Student: The target is ATP synthase subunit delta from Hippea.

Target sequence: MIDRKVSIRYARALLGVCADKGLDEDEILKMLKELDAFFGENPQVLEYLSTYVVSTDNKKKVIEQLVNNEMLADFLNYVIRKGRFALFSQIVEIFEELVDEKKGRVKAIVKSAVELDSEEKNKLKEQLSKKLNKDVEFEFFVDGDLIAGIIVQVKDVVYDGSVKTYLSNLEQRLLRLSV

Starting binder sequence: SSEEDDKKEERAKKALQRIYKDDPKKAKTNAIRFMVNFQQLNKMDREGQIQFIMKAMGMSKKEAEELLDAIQ

This is the structural model for those sequences.
Amino acid sequence: MIDRKVSIRYARALLGVCADKGLDEDEILKMLKELDAFFGENPQVLEYLSTYVVSTDNKKKVIEQLVNNEMLADFLNYVIRKGRFALFSQIVEIFEELVDEKKGRVKAIVKSAVELDSEEKNKLKEQLSKKLNKDVEFEFFVDGDLIAGIIVQVKDVVYDGSVKTYLSNLEQRLLRLSV
Amino acid sequence: SSEEDDKKEERAKKALQRIYKDDPKKAKTNAIRFMVNFQQLNKMDREGQIQFIMKAMGMSKKEAEELLDAIQ
Repeated sequence: MIDRKVSIRYARALLGVCADKGLDEDEILKMLKELDAFFGENPQVLEYLSTYVVSTDNKKKVIEQLVNNEMLADFLNYVIRKGRFALFSQIVEIFEELVDEKKGRVKAIVKSAVELDSEEKNKLKEQLSKKLNKDVEFEFFVDGDLIAGIIVQVKDVVYDGSVKTYLSNLEQRLLRLSV
Repeated sequence: SSEEDDKKEERAKKALQRIYKDDPKKAKTNAIRFMVNFQQLNKMDREGQIQFIMKAMGMSKKEAEELLDAIQ
């Protein structure tokens, strides 16, 4: 991760262009993620676009085959002209972070000892979204290594729900104890 | 020259569309793979080109031969 500050500048520039042109950042992000997956499957294409020995015109022809969106093609050719295309995956990662921040979204990873049913998932989603005052995107996993309870991770913060805490919260939500 | 290279690239694109008429995503992927490998291919004899295309572009020997014939 050399030059994260450089990658931030490109990601911010892309976000700015989306705002100026009234473009849907989530649609652009989807295109970027698809392209990132393509480069993962075809690393020689990424190398070709990144190397200084290939002319800008030849790289532009490859971009025209990869991308049908005019704004995105212009942005990618700009990154190429600046000699920074090796930063592509990092730019995508940071762009996703900026879009999530702009839209008030956070990602929450939920690990539980046993699979949660739909009602349990919905209650957890509602409680965490209210607590965080954010639009939370949840990913649920079953982790057989957990003895009991639920672990929720939001960025670097871990909320560890023990069996005792889980049961106490359930009792409170049934309102028999809170009245 | 550069103009002849452009014509070879266009012939390759059309040949790949024909070879993979039922899989346009593979045709597009292999057209891009051809473009980025074109200069390396030009340094090889035909047998080397066939082996390179089979390995680097995931094509059968028959498909690689068809591609090379189309760009001659």

Tutor: Every structure and binding effect here is a prediction, with no measurement behind it.

Student: What does T29→V + V36→I do to the starting binder?

Tutor: That variant is a poorer predicted binder. Both positions lie in the binder's second helix. V29 rests against target F38, as T29 does, while I36 keeps the valine's contacts with target V45 and Y48 and also reaches Q44. The bulkier isoleucine may crowd the site, but the contacts show no clear cause and either swap could be responsible. The starting design remains the parent, the one that new swaps are made on.

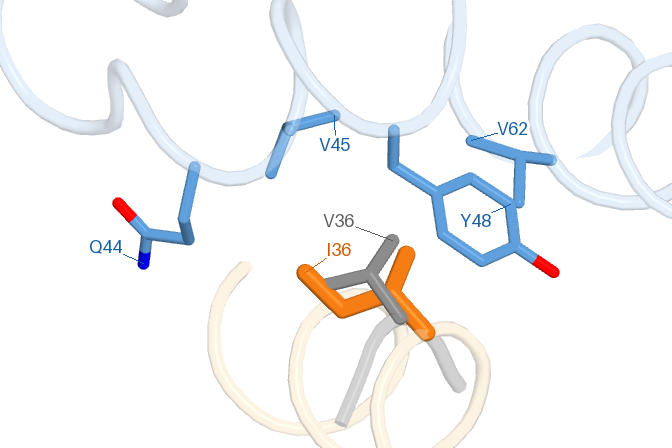
V36→I beside target Q44, V45, Y48 and V62, with the old side chain gray, the new one orange and target residues blue. These views use one predicted model apiece and draw its polar contacts as dashes; some don't hold up in repeat predictions, and the text doesn't count them.

Student: How about L41→I?

Tutor: Predicted binding is essentially unchanged. Neither side chain makes steady contact with the target from this spot on helix 2, and the two have similar size and chemistry. The parent keeps its leucine.

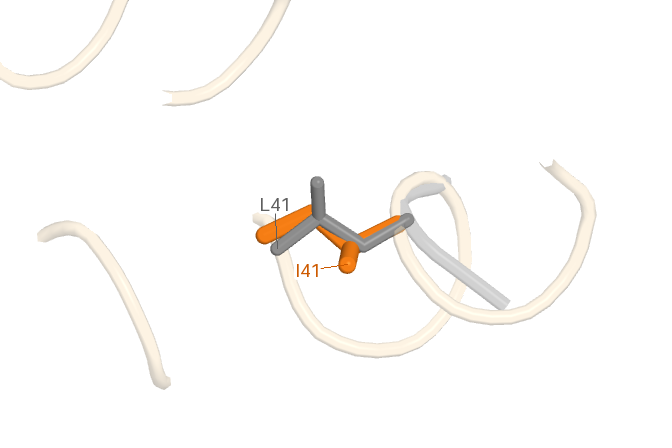
L41→I, with no target residue near enough to draw.

Student: And R33→Q + M35→Q?

Tutor: The pair is strongly disfavored by the calculation. In the parent's helix 2, R33 hydrogen-bonds to target N42, and M35 lies against target K61, V62 and Q65. The variant has no reliable docked position. Glutamine has less reach than arginine and is more polar than methionine, so either interaction could suffer. Both swaps are dropped.

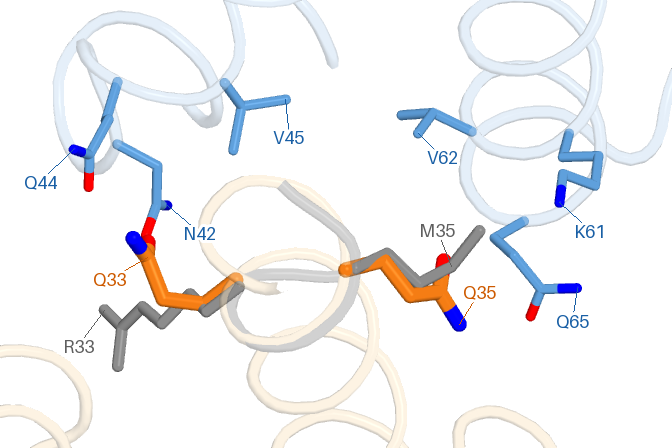
R33→Q + M35→Q laid onto the parent's pose, with target N42, Q44, V45, K61, V62 and Q65.

Student: What happens with I32→M?

Tutor: It is predicted to diminish binding sharply, so I32 stays. That isoleucine, on helix 2, nestles among target F38, V45, Q65 and L66, and with methionine the binder cannot be placed confidently. Both residues are hydrophobic, which suggests that this largely nonpolar patch needs a particular shape, one that a compact, branched side chain supplies better than a long, flexible one.

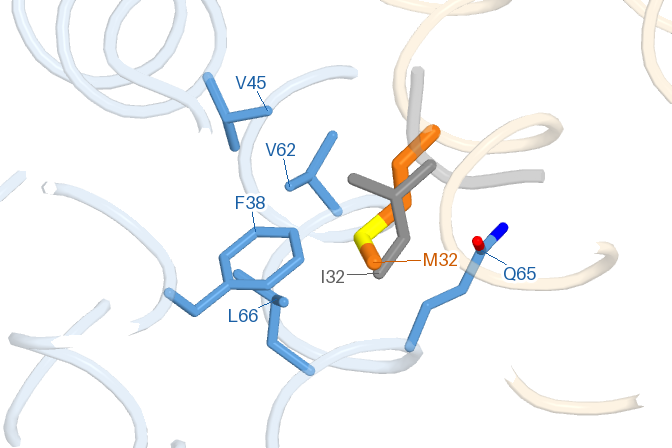
I32→M among target F38, V45, V62, Q65 and L66.

Student: What about A31→F?

Tutor: This is a better predicted binder, and it becomes the parent. A31, on helix 2, has no steady contact with the target, whereas the phenylalanine lies against target Q65. A flat ring can cover part of a glutamine side chain, so the gain probably comes from extending the interface next to binder I32.

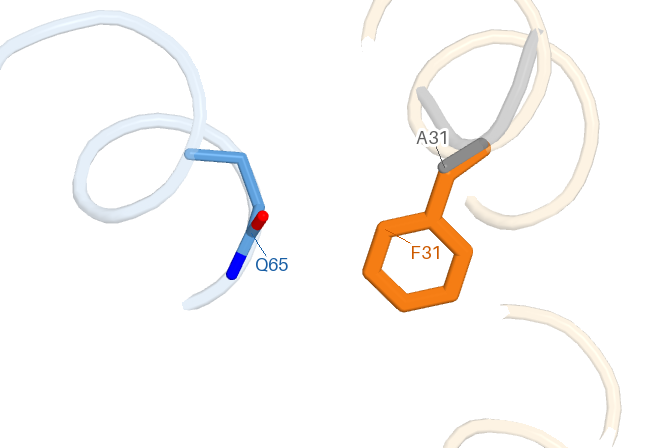
A31→F beside target Q65.

Student: With F31 in place, what does A70→E do?

Tutor: The calculation shows no real preference. Position 70 is in the binder's fourth helix, and neither alanine nor glutamate engages the target, so the new charge has no apparent partner there. The swap is not kept.

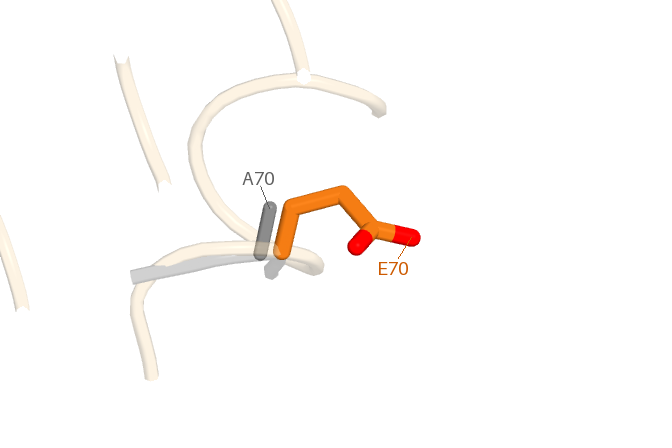
A70→E, with no target residue in drawing range.

Student: How does S1→W + T29→N fare?

Tutor: It is a much poorer predicted binder and is set aside. In this parent, S1 at the tip of the chain hydrogen-bonds to target K61, and T29 touches target F38. No dependable pose emerges for the variant. Tryptophan lacks the serine's hydroxyl, and asparagine lacks the threonine's methyl group, which suits an aromatic neighbor. Either loss might matter.

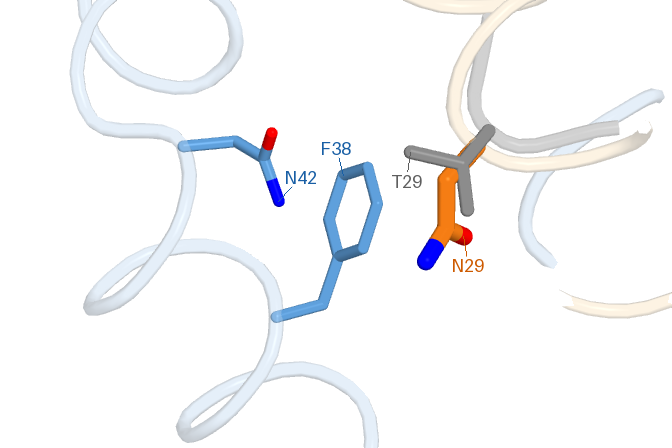
T29→N near target F38 and N42.

Student: And K28→E + V36→I?

Tutor: The calculation disfavors it, and the binder docks differently. In the parent, K28 on helix 2 only grazes target Q65, and V36 sits against target V45 and Y48. In the variant, E28 rests against target R9 and forms a salt bridge with it, while I36 meets target V17 and F75. The reversed charge may help draw the binder to that other surface, though its effect cannot be separated from the isoleucine's. The parent stands.

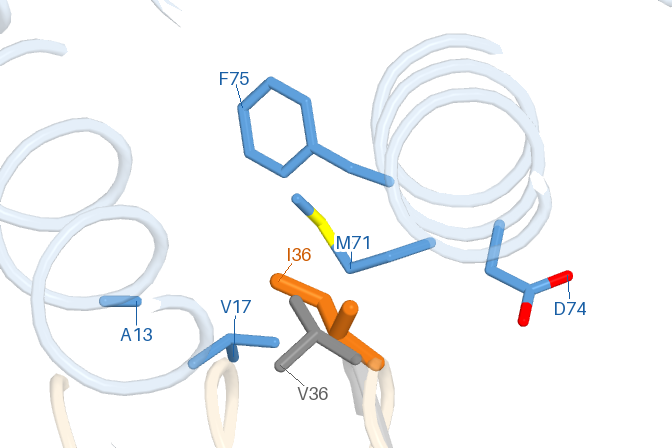
V36→I with the old binder laid onto the new pose, near target A13, V17, M71, D74 and F75.

Student: What does M35→W + V36→I give?

Tutor: A steep drop in predicted binding, so neither is kept. The parent's M35 contacts target V62 and Q65, and its V36 contacts target V45 and Y48, but the variant's placement is uncertain. Enlarging adjacent side chains may overfill this stretch of the interface. Each variant containing I36 has done worse, yet always with a second swap, so the isoleucine is only a suspect.

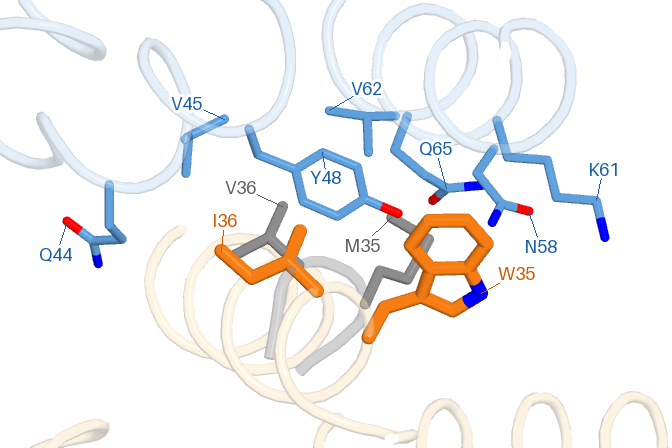
M35→W + V36→I with target Q44, V45, Y48, N58, K61, V62 and Q65.

Student: What about N42→Q + F52→K in the binder?

Tutor: The pair is favored by the calculation and joins F31 in the new parent. Neither position 42 in helix 2 nor position 52 in helix 3 steadily touches the target, before or after. The gains appear elsewhere, around target Q44: binder V36 now leans on it, and both binder N37 and the backbone of binder A56 hydrogen-bond to it. The swaps may adjust how these helices sit, but that is an inference, and neither can be credited alone.

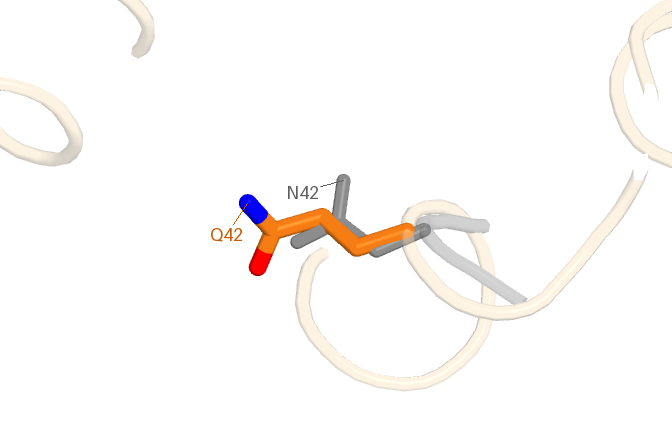
Binder N42→Q, with no target residue close enough to show.

Student: On that parent, how does I32→F + R33→E do?

Tutor: It is heavily disfavored and goes no further. The parent's I32 fits among target F38, V45, Q65 and L66, and its R33 hydrogen-bonds to target N42, whereas the variant finds no convincing pose. Like methionine, phenylalanine may be the wrong shape for position 32. Glutamate also shortens the side chain at 33 and reverses its charge, so the blame cannot be assigned.

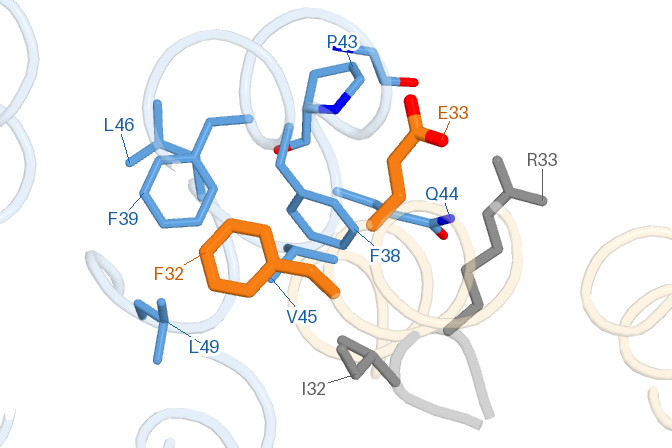
I32→F + R33→E laid onto the parent's pose, with target residues including F38, E41, Q44 and V45.

Student: And K28→W?

Tutor: Predicted binding falls a long way, so the lysine stays. In this parent, K28 hydrogen-bonds to the backbone of target Q65. Tryptophan gives up that bond and presses against target F38 and L66. Meanwhile binder T29 loses target F38, and binder V36 and N37 lose target Q44. The large ring seems to win its own contacts by shifting the helix away from others.

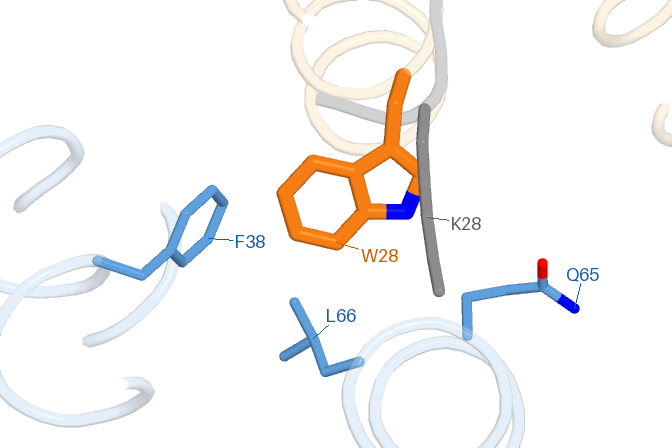
K28→W beside target F38, Q65 and L66.

Student: What does D6→E change?

Tutor: Very little in predicted binding. From the binder's first helix, both aspartate and glutamate form a salt bridge with target K61. A flexible lysine can presumably meet an acid of either length. The parent retains D6.

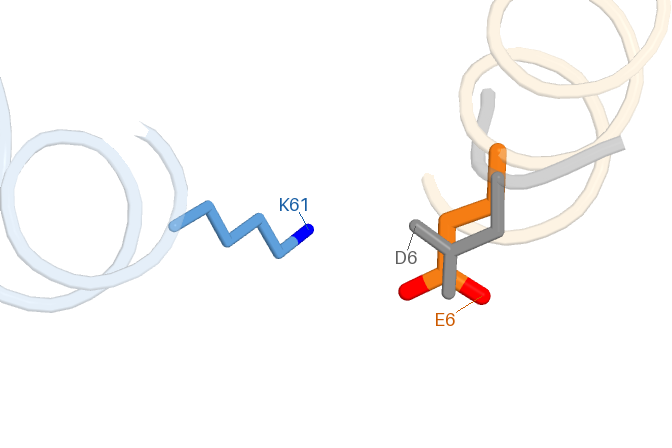
D6→E beside target K61.

Student: How about K13→H?

Tutor: The calculation rates it level with the parent. Lysine and histidine alike only brush target Q65 from helix 1, so there seems little to lose or gain. It is not adopted.

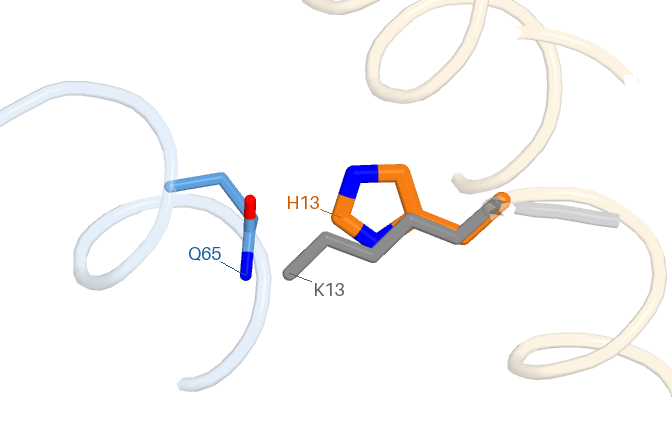
K13→H near target Q65.

Student: And K13→R + A56→Q?

Tutor: Predicted binding again holds about steady, and the parent is unchanged. R13 lacks even the lysine's faint touch on target Q65. Q56, in helix 3, keeps the alanine's hydrogen bond to target Q44. That bond uses the binder's backbone, which probably explains why a different side chain is tolerated.

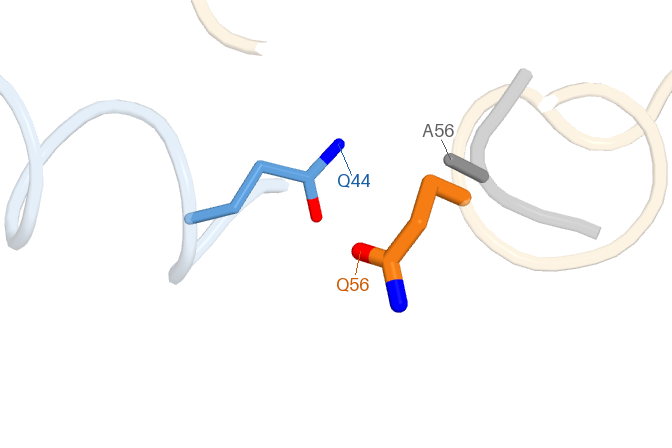
A56→Q beside target Q44.

Student: What does L41→I do on this parent?

Tutor: It makes no appreciable difference to predicted binding. Even with Q42 next door in the binder, neither leucine nor isoleucine has a lasting contact with the target, and L41 stays.

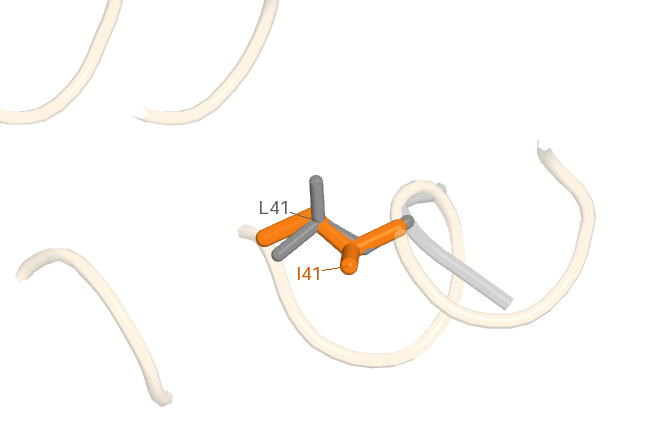
L41→I on the current parent, with no target residue nearby to draw.

Student: Which design is best overall?

Tutor: The one carrying A31→F + N42→Q + F52→K. It is a far better predicted binder than the start, and its interface is modelled with confidence.

Final binder sequence: SSEEDDKKEERAKKALQRIYKDDPKKAKTNFIRFMVNFQQLQKMDREGQIQKIMKAMGMSKKEAEELLDAIQ

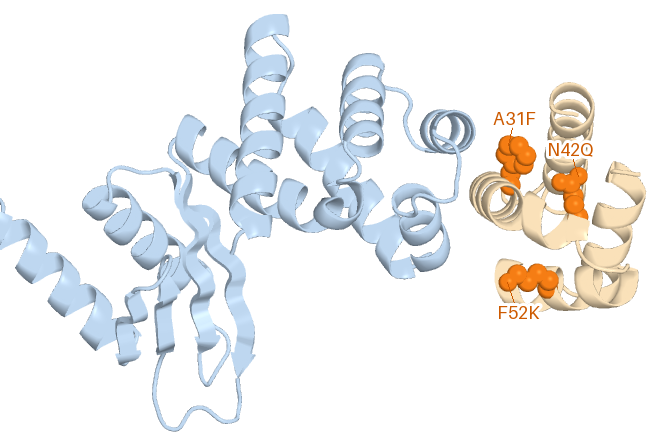
The final complex, with the target pale blue, the binder pale orange and side chains that differ from the start as orange spheres.

Student: So what does this target want from a binder?

Tutor: The predictions favor a helix laid across target F38, V45, Y48, V62, Q65 and L66. Binder position 32 is central and prefers isoleucine, with an aromatic ring at 31 to cover target Q65. The best design also keeps threonine at 29, flexible methionine at 35 and compact valine at 36, though those positions change only in paired swaps.

Polar contacts surround this core: an acid at binder position 6 for target K61, lysine at 28 for the backbone of target Q65, arginine at 33 for target N42, and N37 and the backbone at 56 for target Q44. Binder Q42 and K52 are favored together, apparently through an indirect effect, while the swaps at 13, 41 and 70 matter little.

The calculations argue against methionine at 32 and tryptophan at 28, and less directly against extra bulk at 32, 35 and 36, polar amides at 29 and 35, or acids at 28 and 33. An added contact appears to help only when the helix keeps its existing fit.